Substitutions in a minibinder against a streptococcal DUF1801 protein

The target was a DUF1801 domain-containing protein from an unclassified Streptococcus, or possibly one domain of it.

Target sequence: MAENKFAPTGQAVEEVFQSIKSVKKQADADLLLELYTSISQENPLVWYPGIIGFGETEYRLDSGRTGLTPRLAFAPRQTTFCLYFDPSFLEEQVSLLNSLGKYKTGKGCVYINKLADIDLDVLQELLKQSL

Starting minibinder, 83 residues: MSEKEREELKEKLRKEILRNMRIVARRYKEAGDELQYEAAKWFIEALENKEPLTDFEIGILEAQAAETSESLFDIIDEYYKLN

Predicted structure:
């Protein structure tokens, strides 16, 4: 069985943010960090492989594998930000997602190119509801 | 879709994901991105062993795929909707 790979690493948040080359993307990342910290009331931790996580919750898979995941998390990526959400929660939030702005979704993440593409008040409400 | 057809599709998608993820892992290694390379190898092993993933882990896998190709992202998303 694979070990719980995606766990806190002890890296500094600044280390993750140093890879961001765009001044605009750095400003977006700083704003997300502040927003997530304020909403979660948690200190940010870096989760492998470079995800900024806030808080912890337990998971248990049908296989019996257990571990921890962050309650809220986002990651700066090369051209996007990945905003991690529980897919069952997102299925319940059709109205808010319809108001969020420009994004793409997968099973476990909402992808945005930049904060200017979305309504931050809607994002704030999504984050509050996901807790 | 019959249960047999669903299982055949799941296996076809899993094999396609594995083939592409080996390419993804190689690209991260060549780029010197050690953290993403190790994550990609972890995903390859999990897929080879048919290990279930958490939603968080699926999100990390999808993010790697999104940086590689939109088609790989879509195939992974389809696969985990079937599982």
């Amino acid at each position: 069985m694979a070990e719980n790979k995606f766990a806190p690493t002890g890296q500094a948040v600044e280390e993750v943010f140093q890879s961001i080359k765009s001044v605009k993307k750095q400003a977006d990342a700083d704003l997300l960090l502040e927003l997530y910290t304020s909403i979660s009331q948690e200190n940010p931790l870096v989760w492998y492989p470079g995800i900024i996580g806030f808080g912890e919750t337990e998971y248990r898979l049908d296989s019996g594998r257990t571990g921890l995941t962050p309650r809220l998390a986002f990651a700066p990526r090369q051209t996007t930000f990945c905003l991690y959400f529980d897919p069952s929660f997102l299925e319940e939030q059709v109205s808010l997602l319809n108001s969020l702005g420009k994004y793409k979704t997968g099973k476990g993440c909402v992808y945005i190119n930049k904060l200017a593409d979305i309504d931050l008040d809607v994002l704030q409400e999504l984050l509050k509801q996901s807790l | 879709m019959s249960e047999k057809e669903r299982e055949e599709l799941k296996e076809k998608l899993r094999k396609e994901i594995l083939r592409n993820m080996r390419i993804v892992a190689r690209r991260y290694k060549e780029a010197g991105d050690e953290l993403q390379y190790e994550a990609a190898k972890w995903f390859i092993e999990a897929l080879e062993n048919k290990e279930p993933l958490t939603d968080f882990e699926i999100g990390i896998l999808e993010a790697q795929a999104a940086e590689t190709s939109e088609s790989l992202f879509d195939i992974i998303d389809e696969y985990y909707k079937l599982n």

Every structure and binding effect described here was a computational prediction, not a measurement.

Per the model, the binder substitution E62D probably did not alter affinity for the target. Like the glutamate it replaced in helix 3, Asp62 lay against target Gly106 and Lys107 and hydrogen-bonded to the Lys107 backbone. An added hydrogen bond to target Tyr111 brought no evident benefit, and the starting design remained the running best.

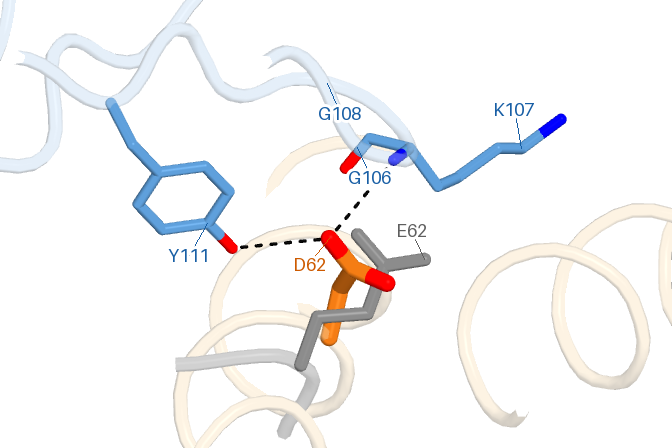
E62D, with the old side chain in gray, the new one in orange, and target Gly106, Lys107 and Tyr111 in blue. Dashes in these pictures mark polar contacts in a single prediction; the text follows the consensus of the predictions, so the two can differ.

As for F73S, this mutant was predicted to bind about as tightly as the running best. Binder Phe73, in helix 4, had covered target Lys104, Gly106 and Tyr111, whereas the small serine made no lasting contact. The ring therefore seemed to contribute little. The substitution was not kept.

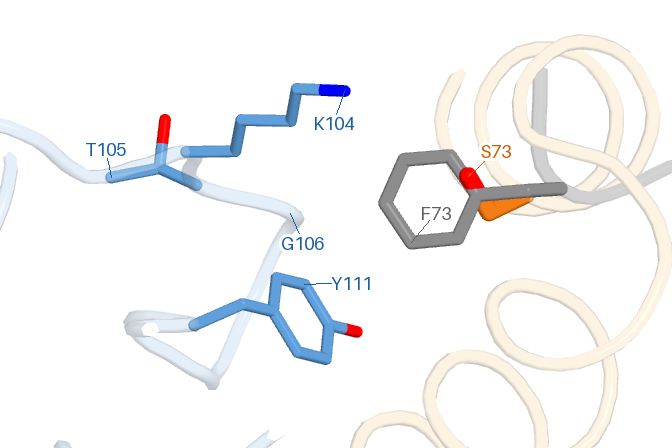
F73S beside target Lys104, Gly106 and Tyr111.

With E38D and A63K introduced, predicted affinity fell sharply, and both were dropped. In helix 2, Asp38 turned a marginal contact into a salt bridge with target Lys5 and a hydrogen bond with Tyr48. In helix 3, Lys63 kept the alanine's backbone hydrogen bond to target Tyr111 and reached Ala75, Arg77 and Cys82. Repulsion between the new lysine and Arg77 was a plausible cause, although neither substitution was tested alone.

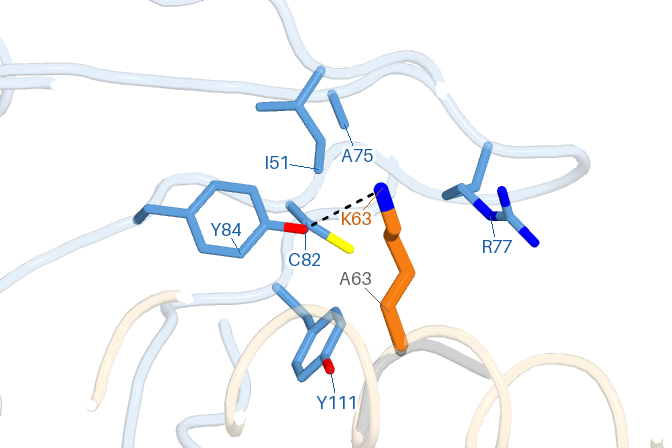
A63K among target Ala75, Arg77, Cys82 and Tyr111.

Against the running best, L53R with E67Q lost heavily on predicted binding and was discarded. Binder Leu53, in a loop, had only grazed target Leu61 and Arg65, and arginine there put a positive charge near Arg65. In helix 3, Gln67 still touched target Arg77 but gave up the glutamate's salt bridge to it and its hydrogen bond to the Gln78 backbone. Either change in charge could have contributed.

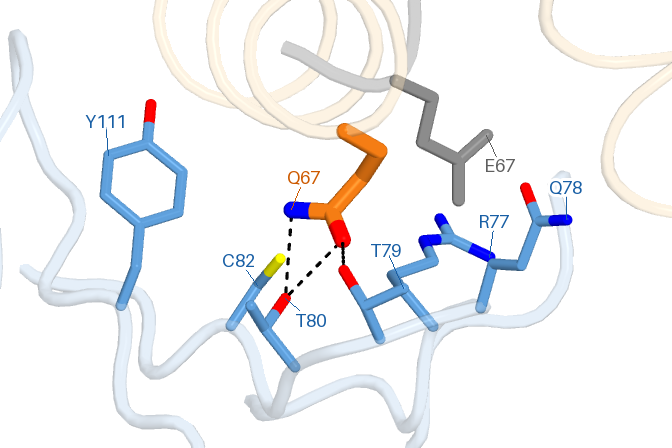
E67Q near target Arg77, Gln78 and Thr79.

The pair L35D and Q36A was modelled as probably a neutral change and was not carried forward. In helix 2, Asp35 preserved the leucine's packing and backbone hydrogen bond with target Tyr48, but both positions lost their contact with target Pro49. Their original side chains appeared dispensable.

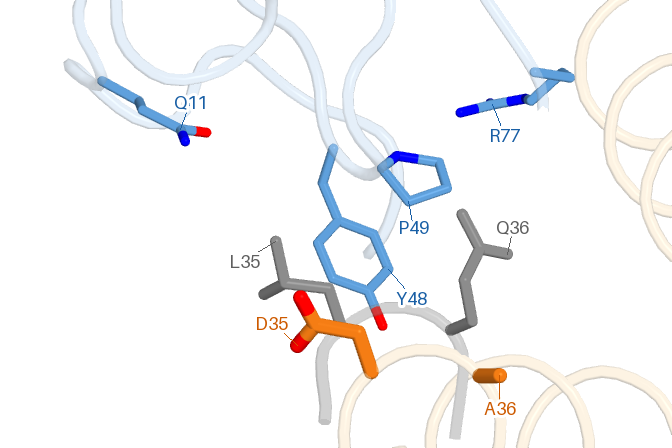
L35D and Q36A with target Gln11, Tyr48, Pro49 and Arg77.

F73V came up as a possible tie in predicted affinity and was left out. Valine only brushed target Gly106, where the phenylalanine had also reached Lys104 and Tyr111. As with serine, removing the ring seemed to cost little.

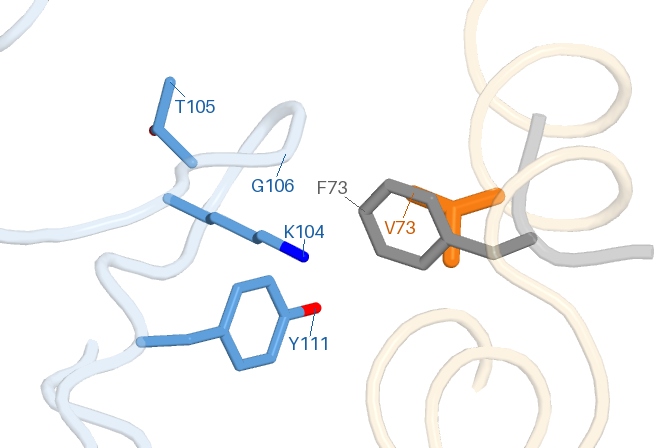
F73V beside target Lys104, Gly106 and Tyr111.

Per the model, L35F probably left affinity unchanged. Binder Phe35 retained the leucine's contacts with target Tyr48 and Pro49 and extended to Gln11. The extra hydrophobic surface apparently earned nothing, and the running best stood.

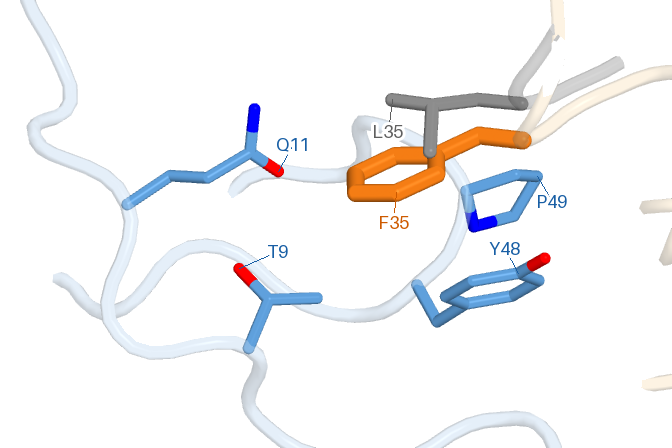
L35F with target Gln11, Tyr48 and Pro49.

In the case of W42K, the mutant was predicted to bind far more loosely. Binder Trp42, in helix 2, had rested against target Ala2, Lys5, Phe6 and Arg65 and hydrogen-bonded to the Glu3 backbone. Lysine lost all of this and touched target Asn4 and Tyr48 instead. A flexible, positive chain was presumably a poor replacement for a broad ring among aromatic and basic neighbors. Tryptophan stayed.

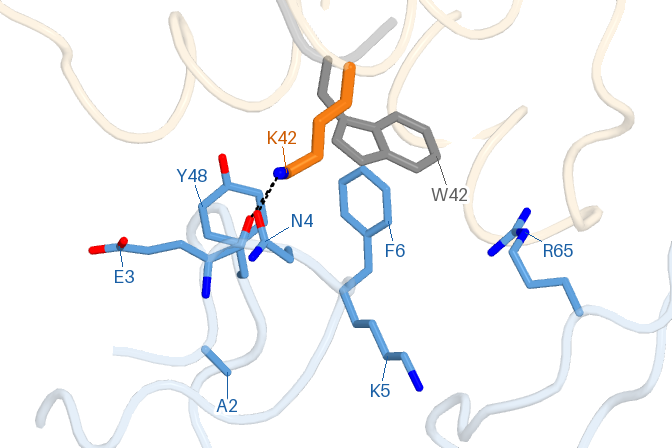
W42K among target Ala2, Asn4, Lys5, Phe6, Tyr48 and Arg65.

With F56W and E67K introduced, computed affinity fell steeply, and neither was kept. Binder Phe56, in helix 3, had nestled among target Phe6, Ile51, Thr69, Pro70 and Tyr84. The larger tryptophan gained Ala73 but lost Phe6. Binder Lys67, with its charge reversed, no longer engaged target Arg77 or Gln78. Poorer ring fit and charge reversal could not be separated as causes.

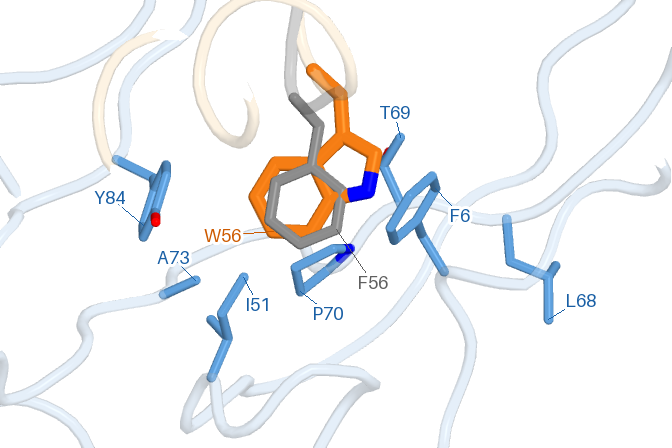
F56W among target Phe6, Ile51, Pro70, Ala73 and Tyr84.

Against the running best, F56Y with F73V likely lost on binding in the model and was set aside. Binder Tyr56 kept the phenylalanine's contacts except target Phe6, while Val73 again only skimmed target Gly106. Because F73V alone had been neutral, F56Y was the likelier cause, perhaps because a hydroxyl did not suit this largely nonpolar site.

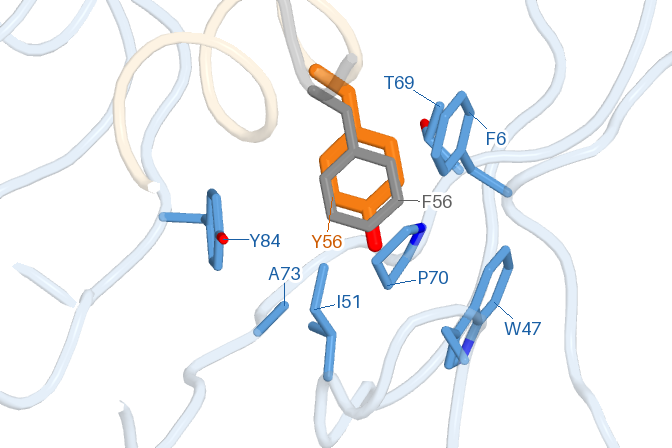
F56Y among target Phe6, Ile51, Thr69, Pro70 and Tyr84.

The combination of Q36N and P52S was predicted to be roughly neutral and was not adopted. Binder position 36 traded packing against target Pro49 for a hydrogen bond to Arg77. In the loop, Ser52 kept the proline's hydrogen bond to target Arg65, which ran through the binder backbone and so could survive a change of side chain.

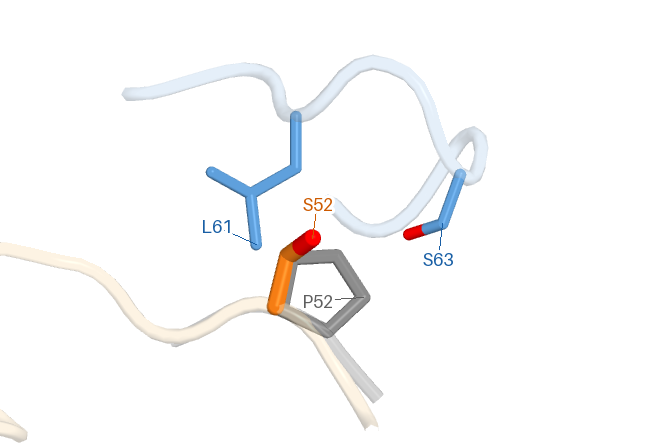
P52S near target Leu61 and Ser63.

I60F with D77F came up as a large loss in predicted affinity and was rejected. Binder Ile60, in helix 3, had fitted between target Phe6, Pro49, Ile51 and Tyr84, and phenylalanine lost the Tyr84 contact. In helix 4, Phe77 lay against target Gly106 and Lys107 without the aspartate's hydrogen bond to the Lys107 backbone. That bond had also vanished in the neutral E62D mutant, which suggested, without proving, that poor fit at position 60 mattered more.

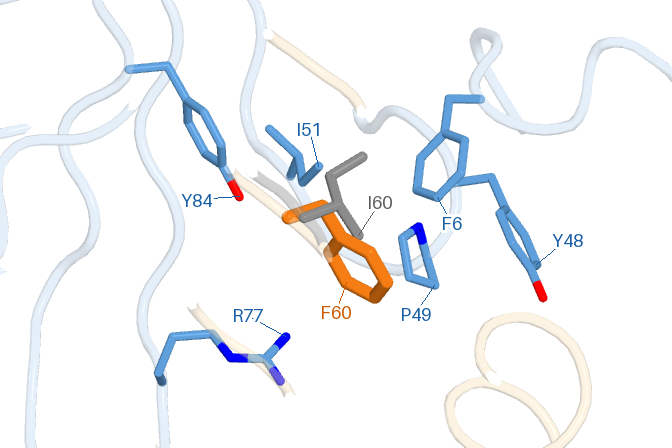
I60F among target Phe6, Pro49, Ile51 and Tyr84.

Per the model, E62I probably lowered affinity. Isoleucine touched target Tyr111 but abandoned the glutamate's contacts with Gly106 and Lys107. A nonpolar side chain could not hydrogen-bond to the backbone of that target loop, a likely reason for the loss. Glutamate was retained.

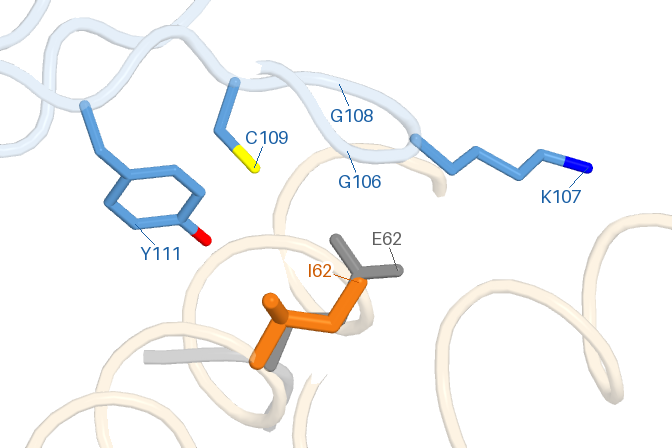
E62I beside target Gly106, Lys107 and Tyr111.

As for E67W, the mutant was expected to bind much like the running best and was not kept. Tryptophan only grazed target Gln78, losing the glutamate's hydrogen bond there and its salt bridge with Arg77. Those bonds thus seemed inessential, and their loss alone was unlikely to explain the earlier double mutants containing E67Q or E67K.

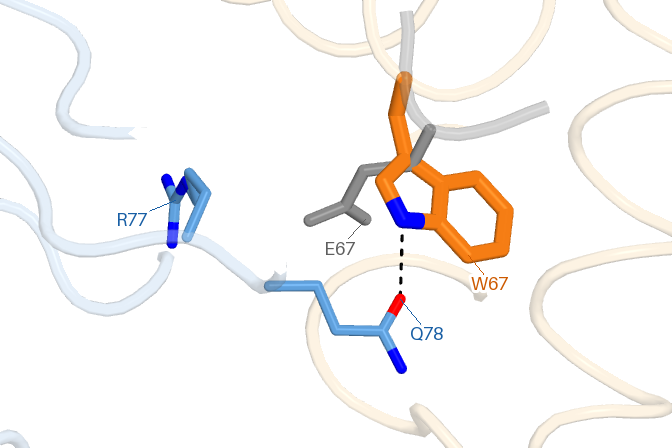
E67W near target Arg77 and Gln78.

With A39V and P52E introduced, predicted affinity rose, and this mutant became the running best. In helix 2, Ala39 had touched target Phe6 and made a backbone hydrogen bond to Tyr48, whereas valine packed against Tyr48 and Pro49. Binder Glu52 kept the backbone bond to target Arg65, lay along Leu61 and Asp62, and hydrogen-bonded to the backbones of Asp62 and Ser63. Together these gains apparently outweighed the nearby negative charge of Asp62 and losses elsewhere, including the salt bridge from binder Glu67 to target Arg77. Neither substitution could be credited alone.

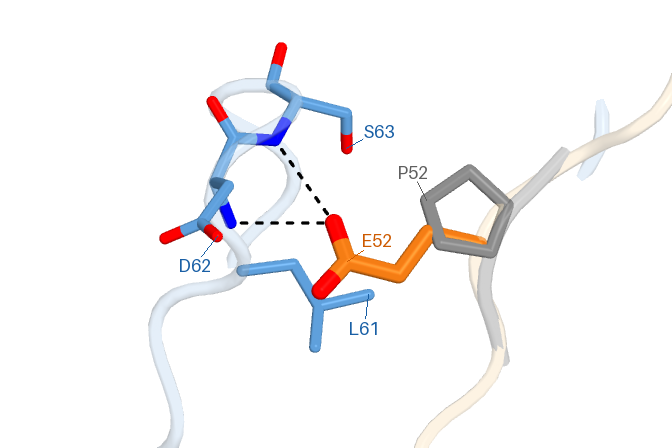
P52E with target Leu61, Asp62 and Ser63.

Against this new running best, A63D likely won on predicted binding and was carried forward in turn. Aspartate kept the alanine's backbone hydrogen bond to target Tyr111 and settled against Arg77, Cys82 and Tyr84, forming a salt bridge with Arg77 and a hydrogen bond with Tyr84. Charge complementarity was the likely reason, consistent with the poor showing of the mutant with lysine here. The gain came despite a lost salt bridge between binder Asp55 and target Lys107.

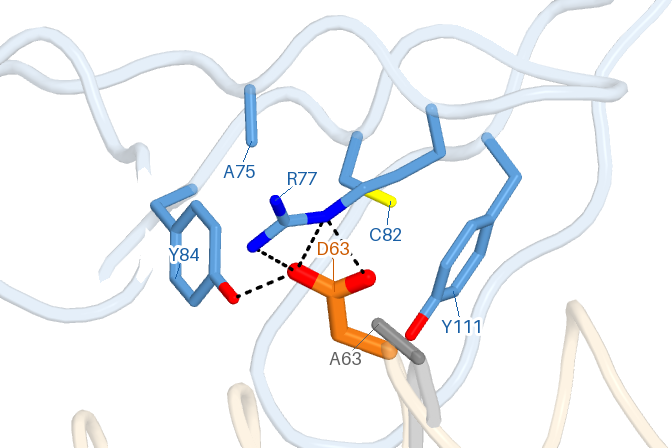
A63D among target Arg77, Cys82, Tyr84 and Tyr111.

E62D, now made alongside A39V, P52E and A63D, was modelled as probably a worse binder and was dropped. Asp62 again kept the contacts with target Gly106 and Lys107 and added hydrogen bonding to Tyr111. However, binder Asp63 lost its packing against target Tyr84, and binder Glu67 lost its contact with target Arg77 and its bond to the Gln78 backbone. Since E62D had been neutral in the starting design, it may have interfered with the newly placed aspartate next door.

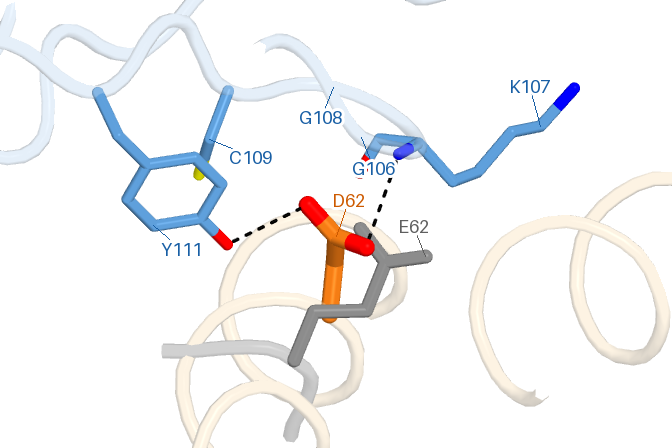
E62D beside target Gly106, Lys107, Cys109 and Tyr111.

The best design overall carried A39V, P52E and A63D. It was predicted to bind better than the starting design, and its interface was modelled with confidence.

Final sequence: MSEKEREELKEKLRKEILRNMRIVARRYKEAGDELQYEVAKWFIEALENKEELTDFEIGILEDQAAETSESLFDIIDEYYKLN

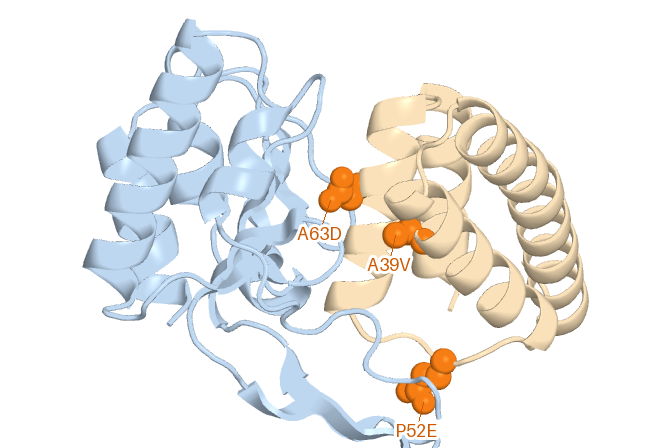
The final complex, with the target in pale blue, the binder in pale orange, and the side chains that differ from the start as orange spheres.

Overall, the predictions favored a binder that kept Trp42, Phe56 and Ile60 around target Phe6, with the latter two also meeting Ile51 and Tyr84. They disfavored lysine at 42 and larger side chains at 56 and 60, although the evidence for 56 and 60 came from double mutants.

Around that core, they favored aspartate at binder position 63, facing target Arg77 and Tyr84, and glutamate at 62, reaching the target Lys107 backbone. Val39 against target Tyr48 and Pro49 and Glu52 against the target loop at Asp62 and Ser63 were favored as a pair. Binder positions 35, 36 and 73 were tolerant, and 67 accepted tryptophan. The predictions argued against isoleucine at 62, against aspartate there in the final design and, more tentatively, against positive charges at 53, 63 or 67, near target Arg65 and Arg77.